# Nanobody substitutions at a helical face of Cas2

The target was the CRISPR-associated endonuclease Cas2 from a Candidatus Aenigmatarchaeota archaeon: MEFIMVFDIPREKGSVQRQVSRLLAKTGAKQIQRSVWKSRELQELIDISSFIRKSGGDARILEERFVF

The starting binder was a nanobody (VHH): EVQLVESGGGLVQPGGSLRLSCAASGFTISGRKLAWFRQAPGKEREFVAESPRPSLALYGASVVGRFTMSRDDSKNTVYLQMNSLRAEDTAVYYCAAGKKPYSYGDLGYWGQGTLVTVSS

Computed backbone of the complex, before any changes:
């Protein structure tokens, strides 16, 4: 099952972005768009999204479903 | 009885260092998310650092590069090394832990706090 994380990190919080980027690289997540990433590793995405929210950003995790 | 007890707070000059400890009792920290938060007078509680697991530590923007969080699961203890302290780091520092191991849940156990004052 694939999950999609969509997030927004305030521009002035570059250190948060760098920490998020390191985690996404470590998990092997696939980037779909600038702030949209796909991964099977749900727990890793939850940890990243929780960190983003605690740091003043926003994040959501969605379940990928095939419609067609 | 479940407890988290912080220690190591005190008065320190700007540029100085302190090491905070947090001893857990009544539960094991293994498998749990651990975190440090702080609250300055008249301000909302601010995220400082978290360790979802032993190999990982993440930091709030205001402390990254100056603070280092660690955990010793075998001693049931959490640490925060605070370097290059500034007046704005003055706050009560709280240790927190996830209420369930290996869980999505957020923090459910909190300590009483330890005061850190950074003043010349």
């Amino acid at each position: 099952m694939e999950f999609i994380m969509v997030f927004d990190i305030p521009r002035e919080k570059g250190s948060v972005q760098r920490q998020v980027s390191r985690l996404l690289a470590k998990t092997g997540a696939k980037q779909i768009q600038r702030s949209v990433w796909k991964s099977r590793e749900l727990q890793e995405l939850i940890d990243i999204s929780s960190f983003i929210r605690k740091s003043g950003g926003d994040a959501r995790i969605l379940e990928e479903r095939f419609v067609f | 009885e479940v407890q988290l007890v912080e220690s190591g707070g005190g008065l320190v000059q700007p540029g100085g260092s302190l090491r905070l400890s947090c001893a857990a009792s009544g539960f094991t920290i293994s498998g749990r998310k651990l975190a440090w938060f702080r609250q300055a007078p008249g301000k909302e509680r601010e995220f400082v650092a978290e360790s979802p697991r032993p190999s990982l530590a993440l930091y709030g923007a205001s402390v990254v590069g100056r603070f280092t969080m660690s955990r010793d699961d075998s001693k049931n203890t959490v640490y925060l090394q605070m370097n290059s302290l500034r007046a704005e780091d003055t706050a009560v520092y709280y240790c927190a832990a996830g209420k369930k191991p290996y869980s999505y849940g957020d923090l459910g156990y909190w300590g009483q706090g330890t005061l850190v004052t950074v003043s010349s």

The site lay mainly on two target helices, one carrying Q19, L23 and K26, the other Q43, E44, I46, D47, S50, F51 and K54. Residues are numbered sequentially along each chain, without an antibody numbering scheme. All structures and outcomes here are computational predictions, and none comes from an assay.

In the starting model, CDR2 residues L56 and L58 lay against target L23, with L58 also reaching target F51. Binder E50 formed a salt bridge with target K54, against which framework residues F37 and F47 rested. Binder K33, in CDR1, hydrogen-bonded to target S50 and sat near the like charge of K54. Each trial was built on and compared with the current lead, initially this starting design.

## Trial 1: P52->L/G98->Q

P52->L/G98->Q was computed to be favorable and became the current lead. In CDR2, leucine packed against target D47 as proline had, while CDR3 position 98 made no lasting contact with either side chain. Target D47 changed salt-bridge partners, from binder R53 to K33. Replacing proline and glycine can alter loop shape, but neither substitution could be credited separately.

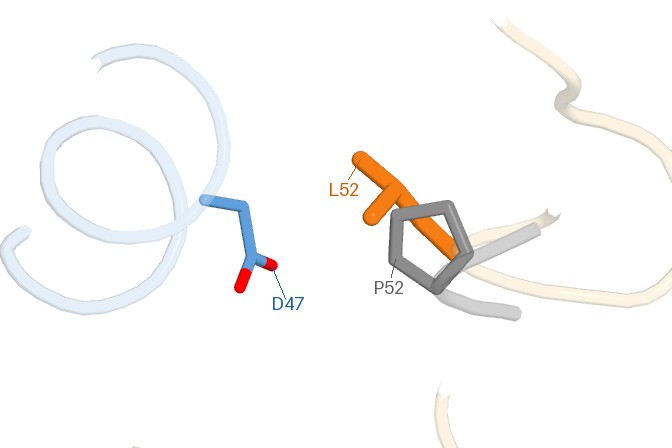
P52->L beside target D47, with the old side chain gray, the new one orange and target residues blue. Each close-up shows one of several predicted models, with close polar atoms joined by dashes; the text goes by what most predictions agree on, which may be fewer bonds.

## Trial 2: L107->Y

L107->Y was predicted to be strongly advantageous and was carried forward. This CDR3 leucine had made no stable contact, whereas tyrosine grazed target K54. Binder S103 gained a backbone hydrogen bond to target Q43, and binder K33 no longer sat close to K54. With so little direct contact, the ring may have acted by settling CDR3 into a better position.

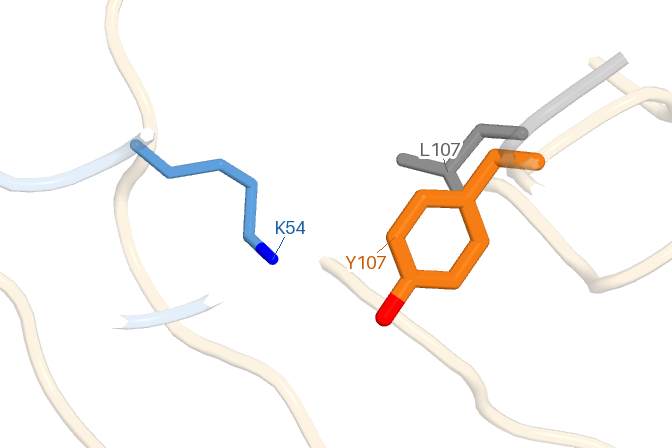
L107->Y with target K54.

## Trial 3: K100->E

K100->E was predicted to be tolerated, with essentially no change, and the current lead stayed as it was. Neither lysine nor glutamate at this CDR3 position engaged the target, which probably explains why reversing the charge mattered so little.

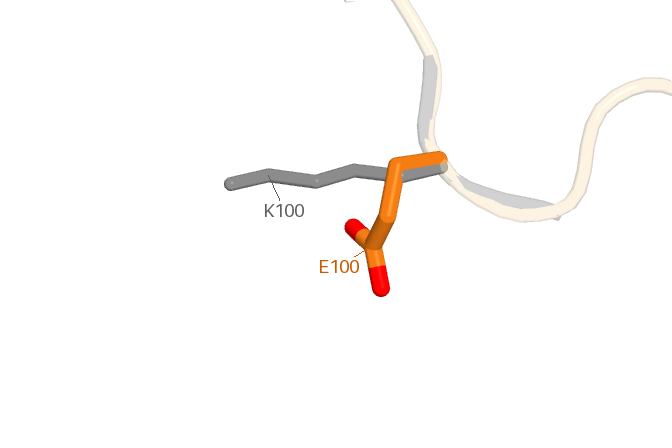
K100->E, with no target residue near enough to be drawn.

## Trial 4: L34->V/L52->P/Y107->L

L34->V/L52->P/Y107->L was expected to hurt considerably and was dropped. Position 34, in CDR1, stayed off the target, and the two reversions kept similar contacts with target D47 and K54. However, binder S103 lost its backbone bond to target Q43, binder K33 again approached K54, and binder R53 regained its bridge to D47. These shifts undid several of those seen earlier, although a contribution from V34 could not be excluded.

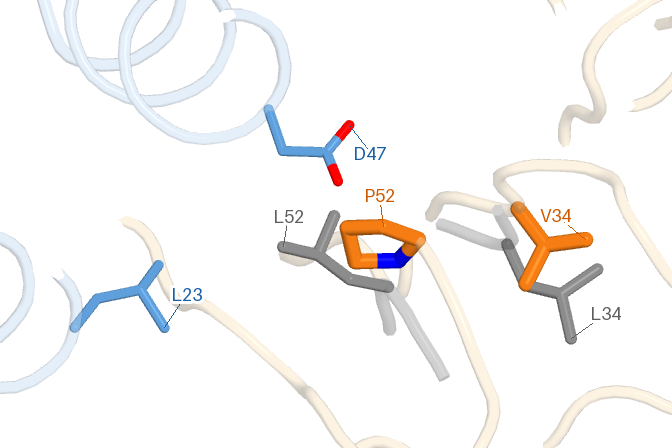
L52->P and L34->V with target L23 and D47.

## Trial 5: L56->T/L58->T

L56->T/L58->T was computed to be highly unfavorable and was not kept. Both CDR2 leucines had covered target L23, and L58 had also met target F51. The variant had no reliable modelled placement on the target. Threonine is shorter and more polar than leucine, so the pair plausibly left this hydrophobic patch poorly covered.

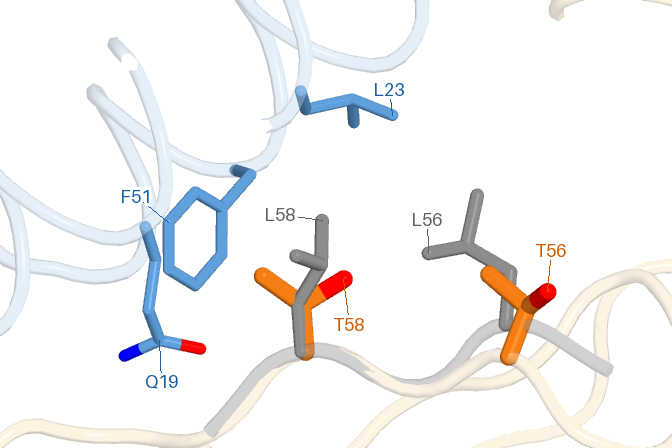
L58->T and L56->T, overlaid on the earlier design's pose, with target Q19, L23 and F51.

## Trial 6: L56->I/Y102->N/Y104->G

L56->I/Y102->N/Y104->G was expected to help, and all three substitutions entered the current lead. Isoleucine kept the contact with target L23 and added one with target K26, whose long aliphatic stem can accommodate a hydrophobic neighbor. In CDR3, N102 brushed target Q43, where tyrosine had made no persistent contact. G104 only skimmed target Q43 and I46, against which Y104 had packed, and binder K33 was again near target K54.

The gain despite losing the Y104 ring suggested that this packing was dispensable. Which substitution supplied the benefit remained unresolved.

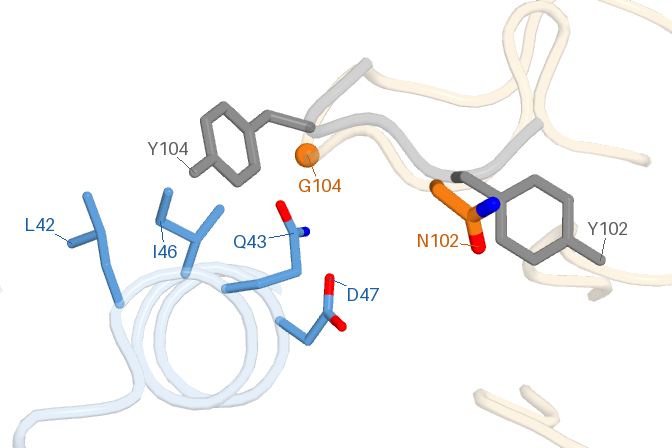
Y104->G and Y102->N with target L42, Q43, I46 and D47.

## Trial 7: E50->V

E50->V was predicted to be severely damaging and was rejected. The CDR2 glutamate's salt bridge to target K54 gave way to a faint contact between valine and target F51. Binder K33 packed against target D47 and was no longer close to K54, but this did not compensate. The likely cost was leaving the target lysine, flanked by binder phenylalanines, without its countercharge.

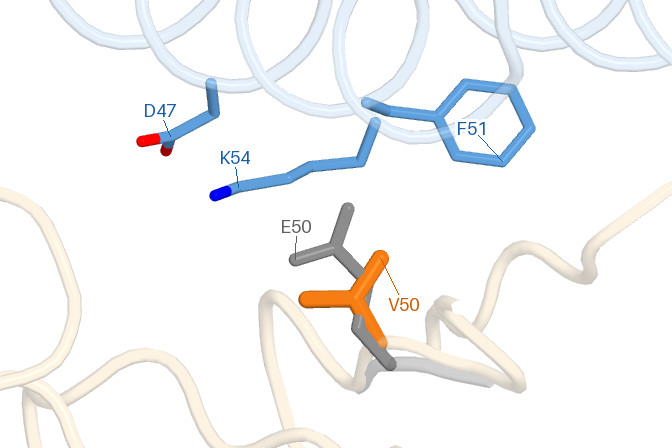
E50->V with target D47, F51 and K54.

## Trial 8: R53->H/L58->F/G104->N

R53->H/L58->F/G104->N was computed to be very unfavorable, leaving the current lead in place. Previously, R53 had bridged to target E44, L58 had rested on target L23 and F51, and G104 had lightly met target Q43 and I46. The variant could not be placed with confidence, so its contacts were unknown. Lost charge and added bulk were both possible causes.

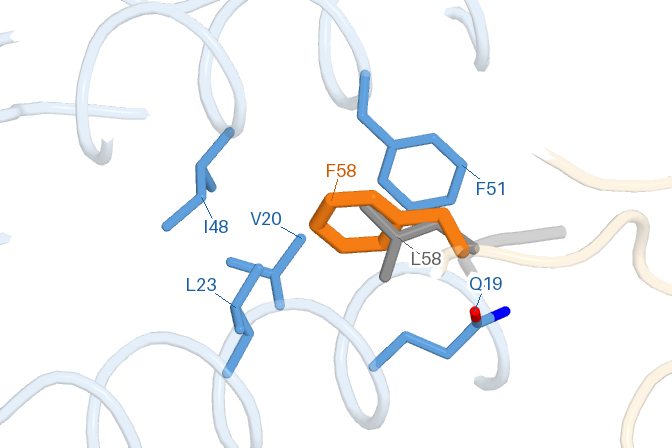
L58->F with target Q19, V20, L23, I48 and F51.

## Trial 9: G104->S

G104->S was predicted to be tolerated, about level with the current lead, and was not adopted. Serine packed against target I46, which glycine had only grazed, and binder K33 lost its proximity to target K54. Neither shift brought a clear benefit, suggesting that this edge of the interface accepted a small side chain without needing one.

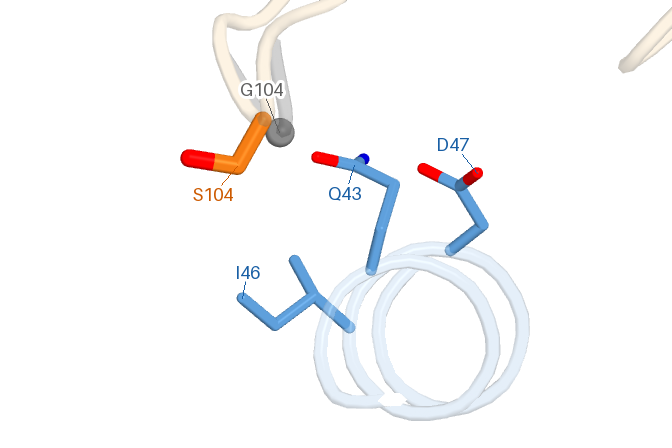
G104->S with target Q43, I46 and D47.

## Trial 10: L58->V

L58->V was expected to hurt badly and was discarded. Valine still reached target L23 and F51, but neighboring binder I56 lost its packing against target L23 and K26, while binder L52 came to lie against L23. Shortening the side chain by one carbon and branching it nearer the backbone apparently rearranged CDR2 on the patch. Hydrophobic character alone was not enough.

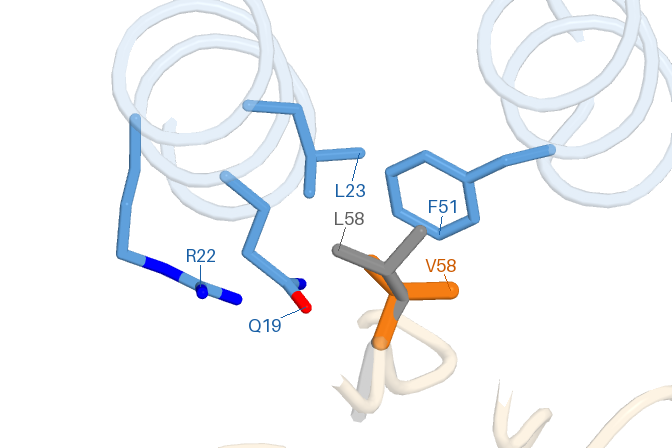
L58->V with target Q19, R22, L23 and F51.

## Trial 11: Y59->R

Y59->R was predicted to be highly damaging and was not retained. The backbone hydrogen bond between this CDR2 position and target Q19 survived. Binder V64 gained contact with target S15, while binder I56 lost target K26. The tyrosine ring may have supported the loop in a way that a flexible, charged arginine could not.

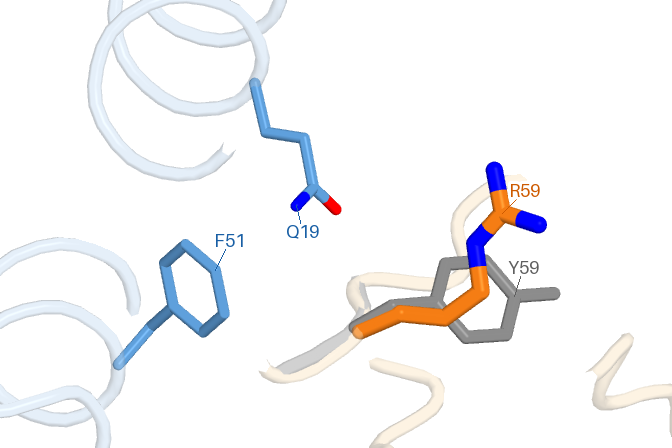
Y59->R with target Q19 and F51.

## Trial 12: Y59->N

Y59->N was computed to be unfavorable, though less so than arginine, and tyrosine stayed. The backbone bond to target Q19 again persisted, and no other contact changed, so the contacts did not explain the loss. A structural role for the ring would fit both replacements, but remained an inference.

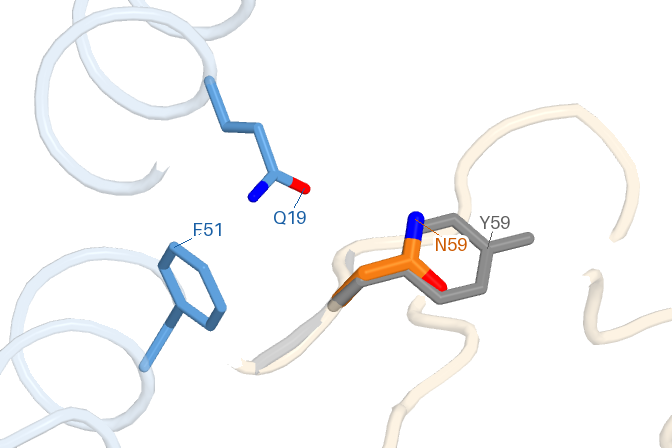
Y59->N with target Q19 and F51.

## Trial 13: L52->P/I56->L/Y107->L

L52->P/I56->L/Y107->L was expected to hurt substantially and was set aside. These reversions preserved contacts with target D47, L23 and K54, respectively, but position 56 no longer reached target K26. New interactions of binder K33 with target S50, binder E50 with target F51 and binder R53 with target D47 did not rescue the design. As in trial 4, restoring P52 and L107 together accompanied a large loss, consistent with the value of Y107 in trial 2.

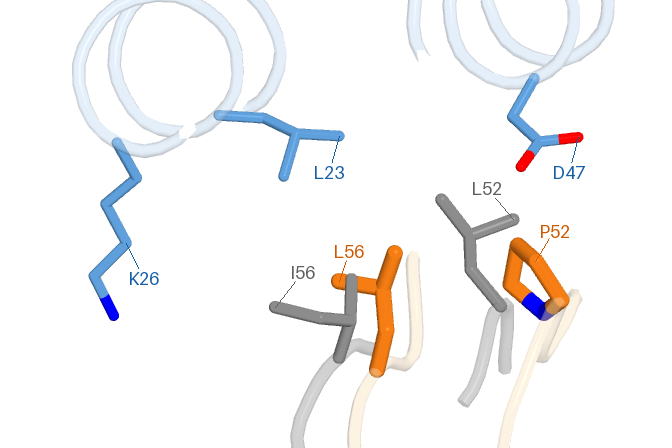
I56->L and L52->P with target L23, K26 and D47.

## Trial 14: R53->H/N102->G

R53->H/N102->G was predicted to be damaging and was not carried forward. Histidine, shorter than arginine and mostly uncharged, lost the salt bridge to target E44 and found no stable replacement. Glycine brushed target Q43 much as asparagine had. Binder I56 also lost target K26, and binder K33 was no longer near target K54. The missing bridge was a plausible cause, although R53->H was never tested alone.

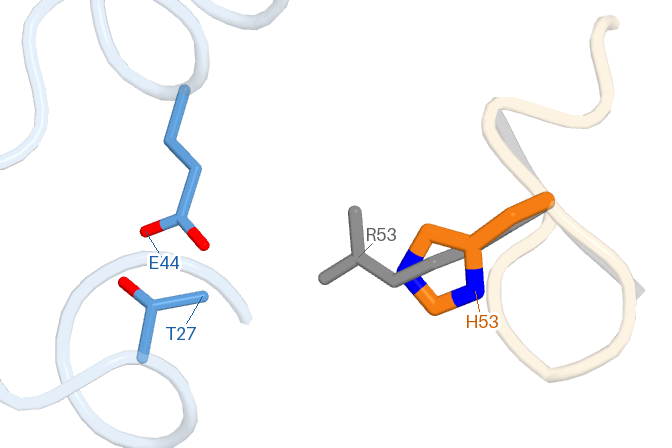
R53->H with target T27 and E44.

## Trial 15: Y59->Q/S103->N

Y59->Q/S103->N was computed to be markedly unfavorable, and the current lead was unchanged. Q59 kept the backbone bond to target Q19, but N103 in CDR3 had only a glancing contact with target Q43 in place of serine's backbone bond. Binder V64 met target S15, and binder K33 lost its proximity to target K54. Removing the ring and losing the Q43 bond could each have contributed.

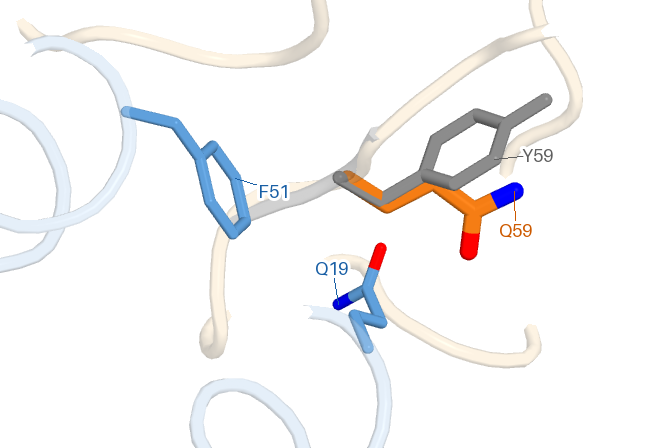
Y59->Q with target Q19 and F51.

## Trial 16: L52->R/I56->R/L58->W

L52->R/I56->R/L58->W was predicted to be very damaging and was rejected. The original aliphatic side chains had lain against target D47, L23, K26 and F51, and the variant yielded no dependable binding geometry. Arginine at 52 might in principle pair with target D47. However, a positive charge beside target L23 and K26, together with a bulky tryptophan at 58, probably suited the patch poorly.

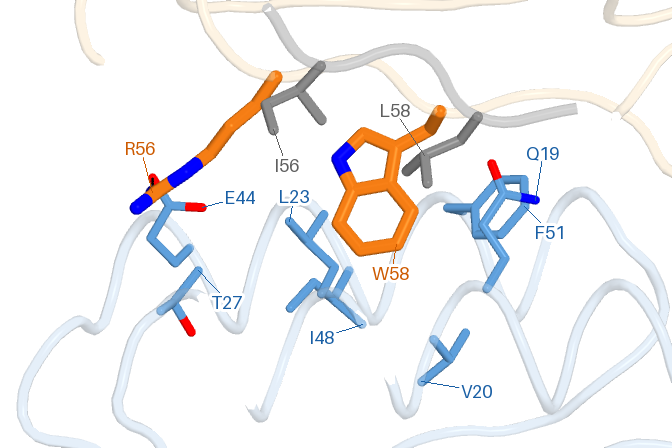
L58->W and I56->R with target Q19, V20, L23, T27, E44, I48 and F51.

## Trial 17: L58->F/Y59->L/S103->A

L58->F/Y59->L/S103->A was computed to be strongly unfavorable and was not kept. Phenylalanine reached target Q19 and I48 as well as L23 and F51, and L59 retained the backbone bond to Q19. Meanwhile, A103 lost the bond to target Q43, binder F37 lost target K54, and binder I56 lost target K26. Broader contact at one position thus came with losses elsewhere, though no single substitution could be blamed.

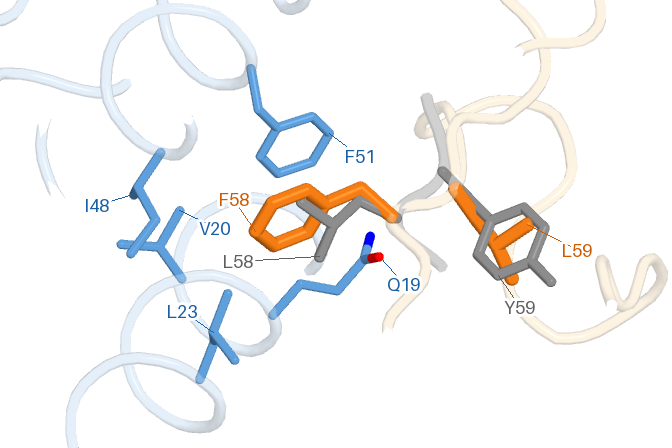
L58->F and Y59->L with target Q19, V20, L23, I48 and F51.

## The resulting design

The best design overall came from trial 6 and carried P52->L/L56->I/G98->Q/Y102->N/Y104->G/L107->Y. It had a confidently modelled interface and was predicted to be strongly advantageous relative to the start.

Its sequence was: EVQLVESGGGLVQPGGSLRLSCAASGFTISGRKLAWFRQAPGKEREFVAESLRPSIALYGASVVGRFTMSRDDSKNTVYLQMNSLRAEDTAVYYCAAQKKPNSGGDYGYWGQGTLVTVSS

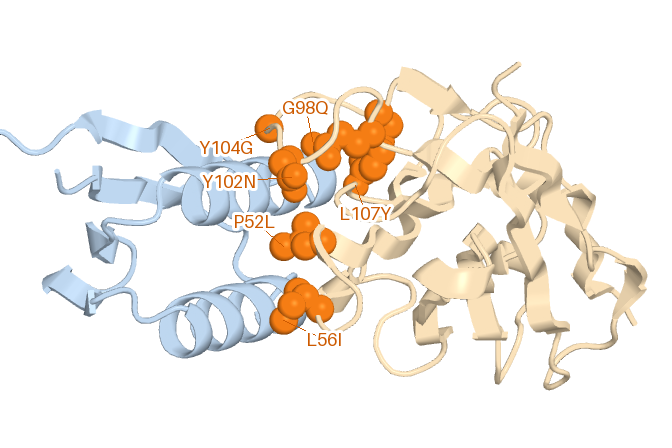
The whole final complex, with the target pale blue, the binder pale orange and side chains that differ from the start as orange spheres.

## What the predictions favor

The predictions favored aliphatic coverage of target L23 and F51 by CDR2. Binder position 58 did best as leucine: valine alone was very costly, and every combination containing threonine, phenylalanine or tryptophan there also fared poorly. Isoleucine at 56 extended the packing to target K26, and leucine at 52 lay against target D47, although each was adopted alongside other substitutions.

Around that patch, the models favored complementary charges. The clearest case was binder E50 against target K54, with framework F37 and F47 packed alongside. Binder R53 paired with target E44 and binder K33 with target D47, but neither was tested in isolation.

Tyrosine was preferred at binder positions 59 and 107, possibly for supporting the loops that formed backbone bonds to target Q19 and Q43. Serine was retained at 103, where both replacements lost the Q43 bond in combined variants. Position 100 accepted either charge, and 104 accepted glycine or serine.

The changes to avoid, on these predictions, were resizing L58, making the hydrophobic CDR2 residues polar or charged, removing the acid at 50, and giving up either of those tyrosines.